Researcher: The target is antibiotic biosynthesis monooxygenase from the Terrabacteria group.

Target sequence: MIARVWKGWTSRDNANAYETLLREEIFPGFTKIDGYCGSTIYRGEEHQEEIEFMITSFFNSLDAIKAFAGQDDYDIAVIEPEAEALLSRGDSHAKHYELREAFQLEAFEEKNR

Starting minibinder: MDVVEALLIEYGRKAWRIIIKGRRLVREEFGEDDEEALDRVLEYVYEHKDEFEEFEDLMEFVENDVREYVRRLREQ

A model of the two together, with the target as the first chain:
Amino acid sequence: MIARVWKGWTSRDNANAYETLLREEIFPGFTKIDGYCGSTIYRGEEHQEEIEFMITSFFNSLDAIKAFAGQDDYDIAVIEPEAEALLSRGDSHAKHYELREAFQLEAFEEKNR
Amino acid sequence: MDVVEALLIEYGRKAWRIIIKGRRLVREEFGEDDEEALDRVLEYVYEHKDEFEEFEDLMEFVENDVREYVRRLREQ
Repeated sequence: MIARVWKGWTSRDNANAYETLLREEIFPGFTKIDGYCGSTIYRGEEHQEEIEFMITSFFNSLDAIKAFAGQDDYDIAVIEPEAEALLSRGDSHAKHYELREAFQLEAFEEKNR
Repeated sequence: MDVVEALLIEYGRKAWRIIIKGRRLVREEFGEDDEEALDRVLEYVYEHKDEFEEFEDLMEFVENDVREYVRRLREQ
């Protein structure tokens, strides 16, 4: 399993709309890709009037990533116009990491009982 | 072959512009998401793709002409 990691930034005013766009419009489209395994949204603290987001999407193969993002230049970020309108800036490239371990914290399990 | 995969083969990552707009059109006209309607909309776009030499002309078709098709789907 491969994690595709991308960072983007919004204003405070656009942050909630950006999260809504991801949940309701962007991630549902990704489910149509054979080999897409899910996504996580990470929202940072505001710094210099921007809020940092890290988006991680999981794919079961490099071929699934190439189908998603392009065969020859799959490292280039996929940024929809609707997202671009809410972002102040974002990484031009995504980074890919092989998932080696998904270890569950005991405190997380206790909270979810 | 799934039509989303066909669009991605044809246009690469630009196809996500078509897919997102199609979903918005279905949501706007139906009042909710409908995955079957979205598949039909994307198939309709794929059937007409060769009528346009430039990708931005195809996007204009998606934004302007495909809405009428979505209305017809809703009214079935």

Modeller: All structures and outcomes here are computed predictions, not measurements.

Researcher: If the binder gets isoleucine in place of Trp16 and aspartate in place of Glu35, does it hold the target any differently?

Modeller: Yes, it is predicted to hold better. Ile16, on helix 2, keeps tryptophan's hydrophobic contacts with target Phe30, Ile33 and Phe68, trading Gly29, Val78 and a backbone hydrogen bond for contact with Glu80. On helix 3, Asp35 loses the salt bridge to target Lys32, while binder Ile19 gains target Gly29 and Lys32. The smaller residue at 16 may let its helix settle closer, but neither edit is isolated. This becomes the template, the running best that further edits build on.

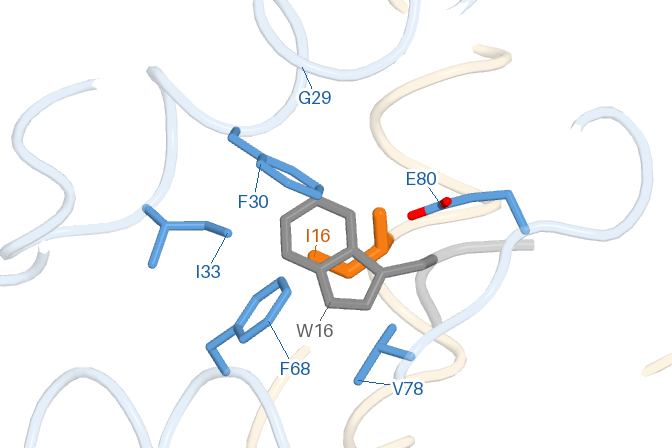
Isoleucine (orange) in place of Trp16 (gray), with target residues including Phe30, Ile33 and Phe68 in blue. Throughout, dashed lines are the polar contacts of just the one model drawn; the text goes by what most predictions agree on, which may be fewer bonds.

Researcher: Is a variant with alanine in place of Arg13 and glutamate in place of Arg23 going to bind worse?

Modeller: Yes, far worse in the prediction, with no reliable placement. In the template, the binder's loop residue Arg13 hydrogen-bonds to the target backbone at Ala69, Asp73 and Ala77 and pairs with Asp73's charge. Binder Arg23 bonds to the backbone of target Glu24. Removing both positive charges beside acidic residues probably hurts.

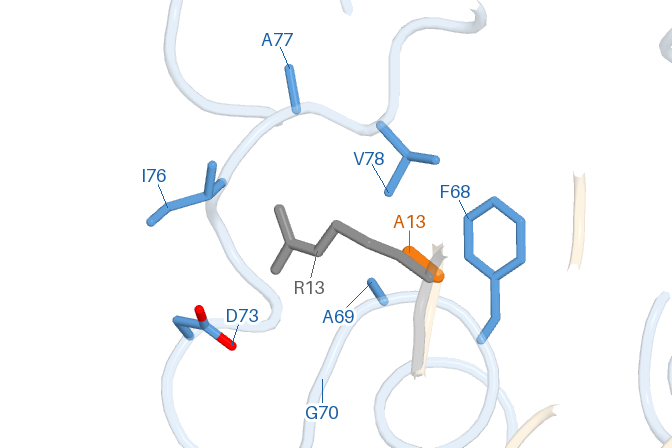
Alanine in place of Arg13, overlaid on the template's pose near target Ala69, Asp73 and Ala77.

Researcher: Would tyrosine in place of Phe52 disrupt binding?

Modeller: No, predicted binding looks undisturbed. Neither ring makes lasting target contact from this loop, and the template keeps phenylalanine.

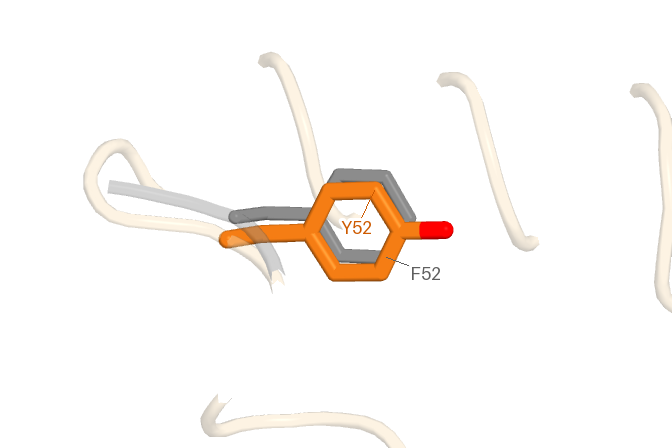
Tyrosine in place of Phe52, with no target residue close enough to draw.

Researcher: Say we put valine in place of Leu8 and leucine in place of Asp35. Gain, loss or no real change?

Modeller: A large predicted loss, leaving no convincing bound arrangement. Leu8, on helix 1, only grazes target Ala67 and Phe68, as Asp35 does target Lys32. Such light contacts don't explain the drop.

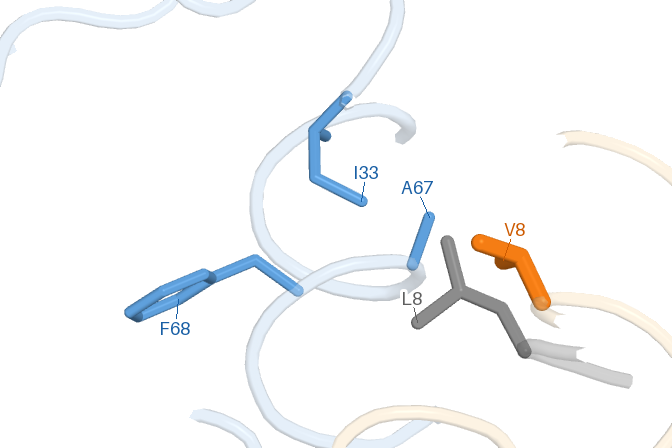
Valine in place of Leu8, near target Ile33, Ala67 and Phe68.

Researcher: With alanine in place of Ile20, does the binder hold on differently?

Modeller: Yes, its predicted hold is far weaker, and its placement uncertain. Ile20, on helix 2, rests against target Ile26 and Glu80. Alanine's methyl group is probably too small to fill that space.

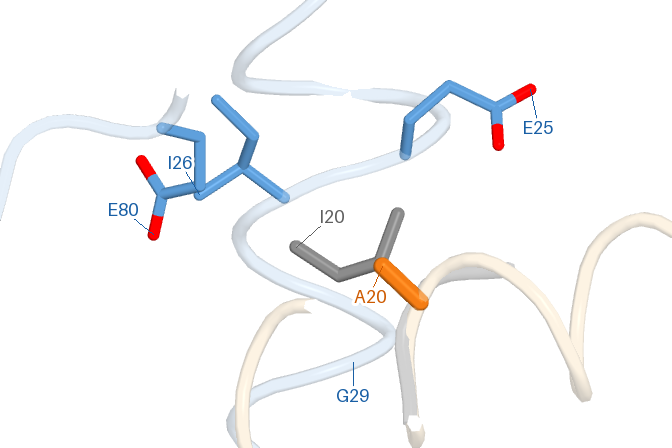
Alanine in place of Ile20, overlaid on the template's pose near target Ile26 and Glu80.

Researcher: Will lysine in place of both Arg13 and Arg27 make binding worse?

Modeller: No, it is predicted to bind about equally. Lys13 retains only contact with target Val78, and Lys27 moves a salt bridge from target Glu25 to Glu24. Arg13's hydrogen bonds thus seem dispensable in this pairing, though the template stays unchanged.

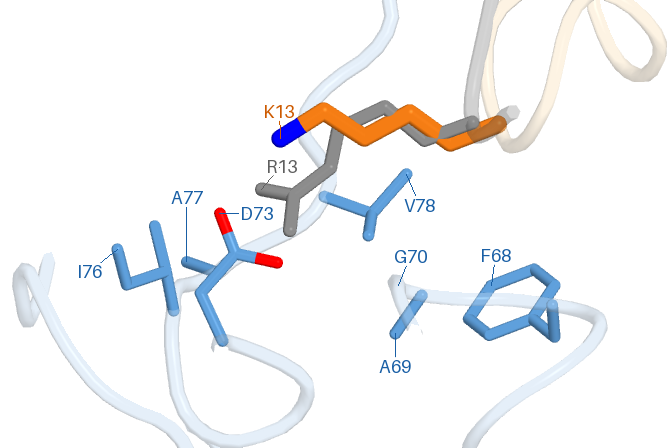
Lysine in place of Arg13, near target Ala69, Asp73 and Val78.

Researcher: Would asparagine in place of both Lys14 and Asp65 disrupt binding?

Modeller: No, it enhances predicted binding, and both edits join the template. Neither position, on helices 2 and 4, steadily touches the target before or after. Binder Arg27 gains a hydrogen bond to the backbone of target Glu24, but the contacts don't show why.

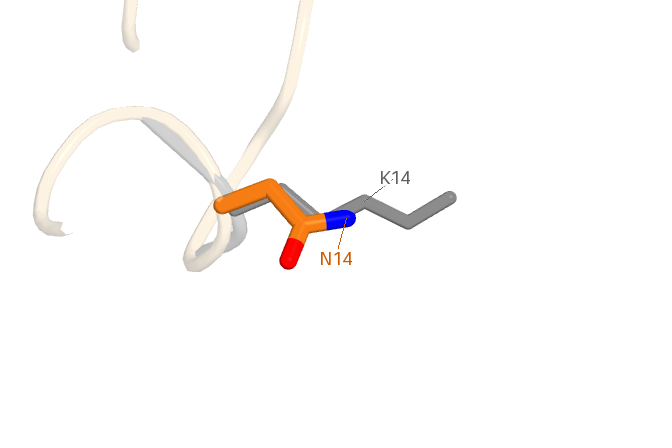
Asparagine in place of Lys14, with no target residue close enough to draw.

Researcher: Say we put phenylalanine in place of Asp35. Gain, loss or no real change?

Modeller: A large computed loss. In this template Asp35 forms a salt bridge with target Lys32, whereas phenylalanine can only lean against it. Binder Arg13, Ile16 and Arg27 also lose contacts. This position seems to prefer an acid, which could also explain the earlier trial containing Leu35.

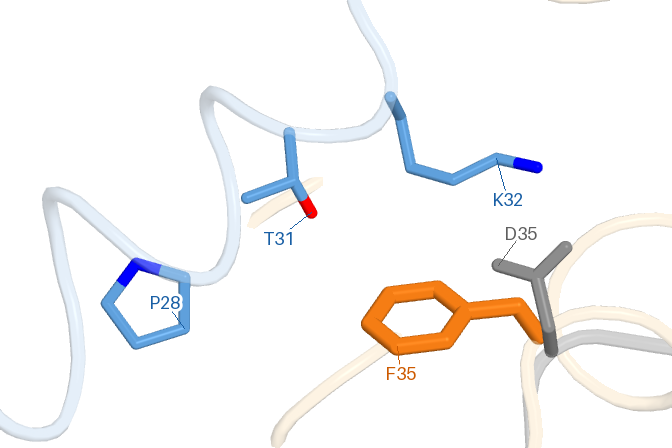
Phenylalanine in place of Asp35, near target Pro28, Thr31 and Lys32.

Researcher: With methionine in place of Arg17 and glutamine in place of Arg24, does the hold change?

Modeller: Yes, the modelled hold is far weaker. On helix 2, Met17 still meets target Pro81, but Gln24 replaces salt bridges to target Glu25 and Glu82 with hydrogen bonds. Lost charge pairing is a plausible cause, though either edit could contribute.

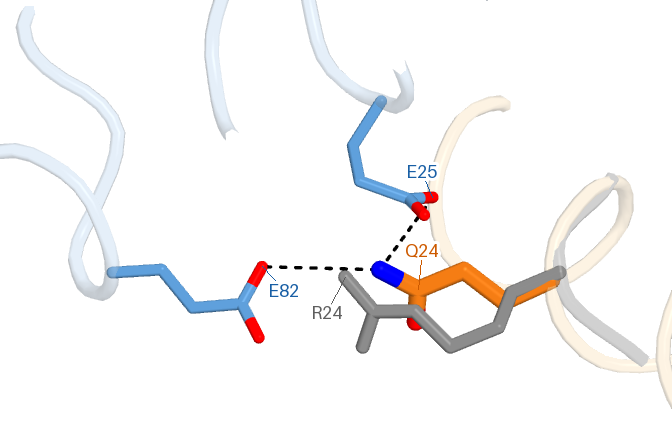
Glutamine in place of Arg24, near target Glu25 and Glu82.

Researcher: Is a variant with glutamine in place of Arg23 and serine in place of Arg24 going to bind worse?

Modeller: Yes, far worse by prediction, with no dependable pose. The template's arginines engage target Glu24, Glu25, Pro28 and Glu82. Shorter, neutral side chains presumably complement this acidic patch poorly.

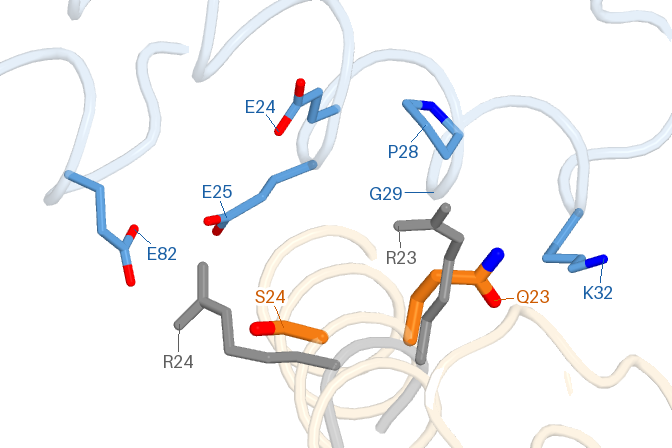
Glutamine in place of Arg23 and serine in place of Arg24, near target Glu24, Glu25 and Glu82.

Researcher: Would leucine in place of Ala6 disrupt binding?

Modeller: No, computed binding is about the same. Neither residue steadily contacts the target from helix 1. Binder Glu5 approaches the like-charged target Asp34 without apparent cost. The template keeps alanine.

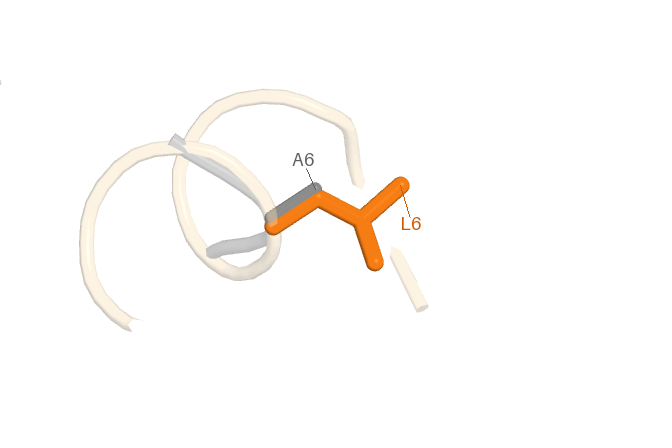
Leucine in place of Ala6, with no target residue close enough to draw.

Researcher: Take alanine in place of Arg13 and arginine in place of Ile20. Gain, loss or no real change?

Modeller: A large predicted loss, with the binder's position unresolved. Alanine cannot reproduce Arg13's hydrogen bonds, and Arg20 would bring charge against hydrophobic target Ile26. Either could be responsible.

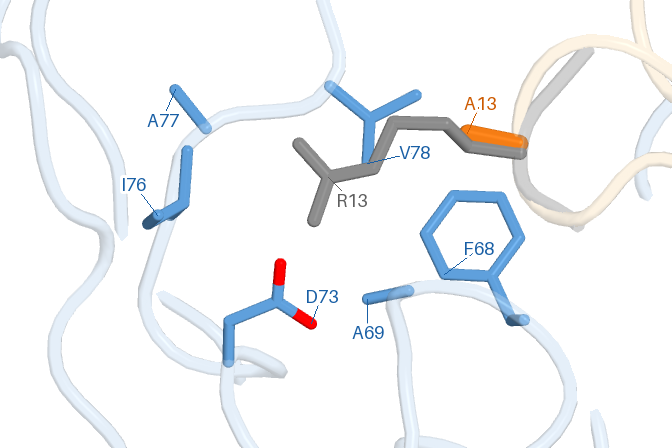
Alanine in place of Arg13, overlaid on the template's pose near target Asp73, Ile76 and Val78.

Researcher: With methionine in place of Ile20 and proline in place of Asp39, does the binder hold differently?

Modeller: Yes, it is predicted to hold far less well, with no trustworthy pose. Flexible methionine may fit target Ile26 less snugly. Proline removes a salt bridge to target Lys32 and may distort helix 3. This trial cannot separate those effects.

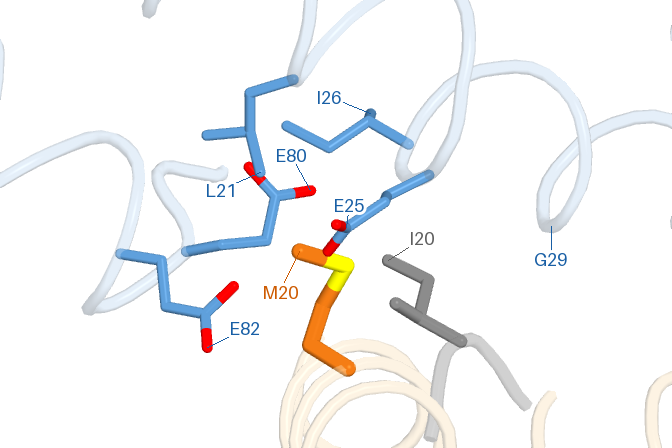
Methionine in place of Ile20, near target Ile26 and Glu80.

Researcher: Will methionine in place of Leu8 and glutamate in place of Arg13 make binding worse?

Modeller: Yes, predicted binding is far worse. Met8 rests on target Ala67, but Glu13 loses the backbone hydrogen bonds and touches only target Val78. Since lysine is tolerated earlier with equally sparse contact, negative charge near target Asp73 is a plausible culprit.

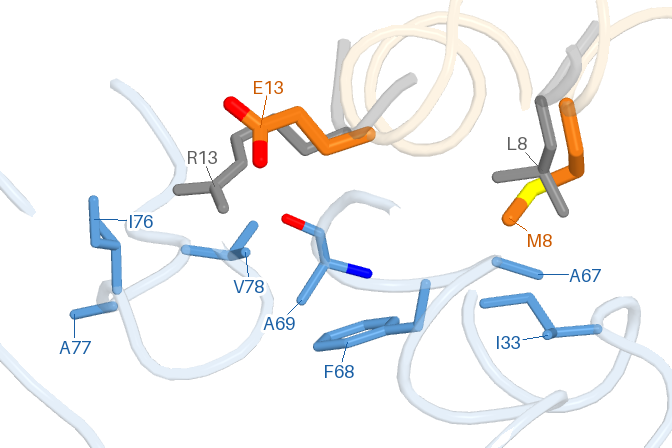
Methionine in place of Leu8 and glutamate in place of Arg13, near target Ala67 and Val78.

Researcher: Would glutamine in place of Leu8 disrupt binding?

Modeller: No, it greatly enhances predicted binding and enters the template. Gln8 sits against target Ala67, which leucine only brushes. Binder Arg13 and Asp35 add packing against target Ala69 and Lys32 respectively, while binder Ile16 loses target Glu80. A long polar side chain may suit this spot and help the binder seat itself.

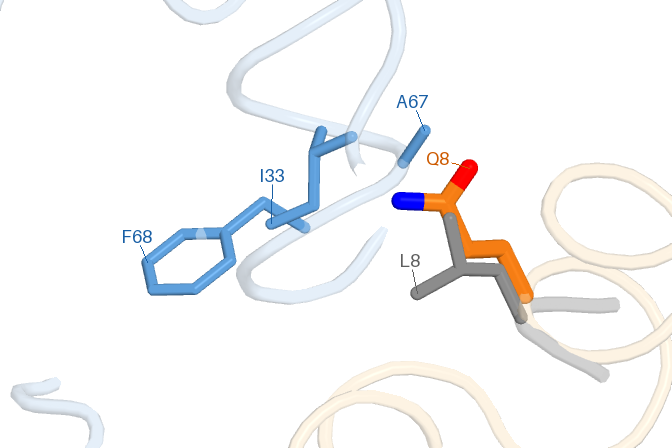
Glutamine in place of Leu8, near target Ile33, Ala67 and Phe68.

Researcher: Say we put lysine in place of Arg13 and leucine in place of Ile16. Gain, loss or no real change?

Modeller: A predicted loss. Leu16 keeps target Phe30, Ile33 and Phe68, while Lys13 gives up the backbone hydrogen bonds and target Ile76. Given lysine's earlier tolerance, leucine's different shape or the changed template may matter too.

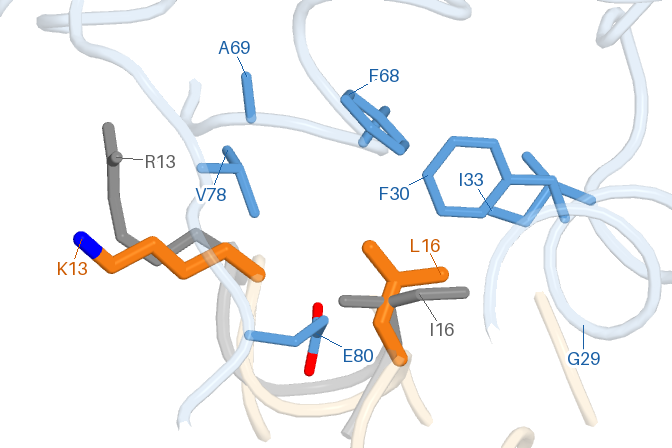
Lysine in place of Arg13 and leucine in place of Ile16, near target Phe30, Phe68 and Val78.

Researcher: Which design is best overall?

Modeller: The template carrying Gln8, Asn14, Ile16, Asp35 and Asn65, predicted to bind far better than the start.

Its sequence: MDVVEALQIEYGRNAIRIIIKGRRLVREEFGEDDDEALDRVLEYVYEHKDEFEEFEDLMEFVENNVREYVRRLREQ

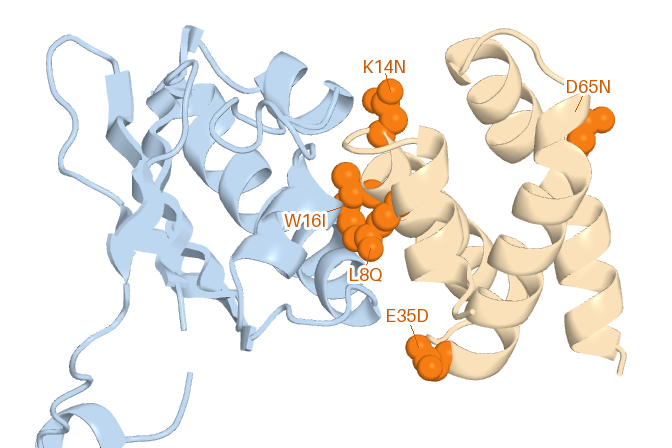
The final complex, with the target pale blue, the binder pale orange and side chains differing from the start as orange spheres.

Researcher: What does this target want from a binder?

Modeller: The predictions favor a hydrophobic centre on helix 2, with Ile16 against target Phe30, Ile33 and Phe68, and Ile20 against target Ile26. Around it, they favor binder Arg13 along the target backbone near Asp73, binder Arg23 and Arg24 at target Glu24, Glu25 and Glu82, and binder Asp35 and Asp39 beside target Lys32. Binder Gln8 against target Ala67 is the one gain traced to a single edit.

They disfavor shrinking binder Ile20 or making Asp35 hydrophobic. Paired edits also caution against removing positive charge at binder positions 13, 23 and 24, or putting proline in helix 3.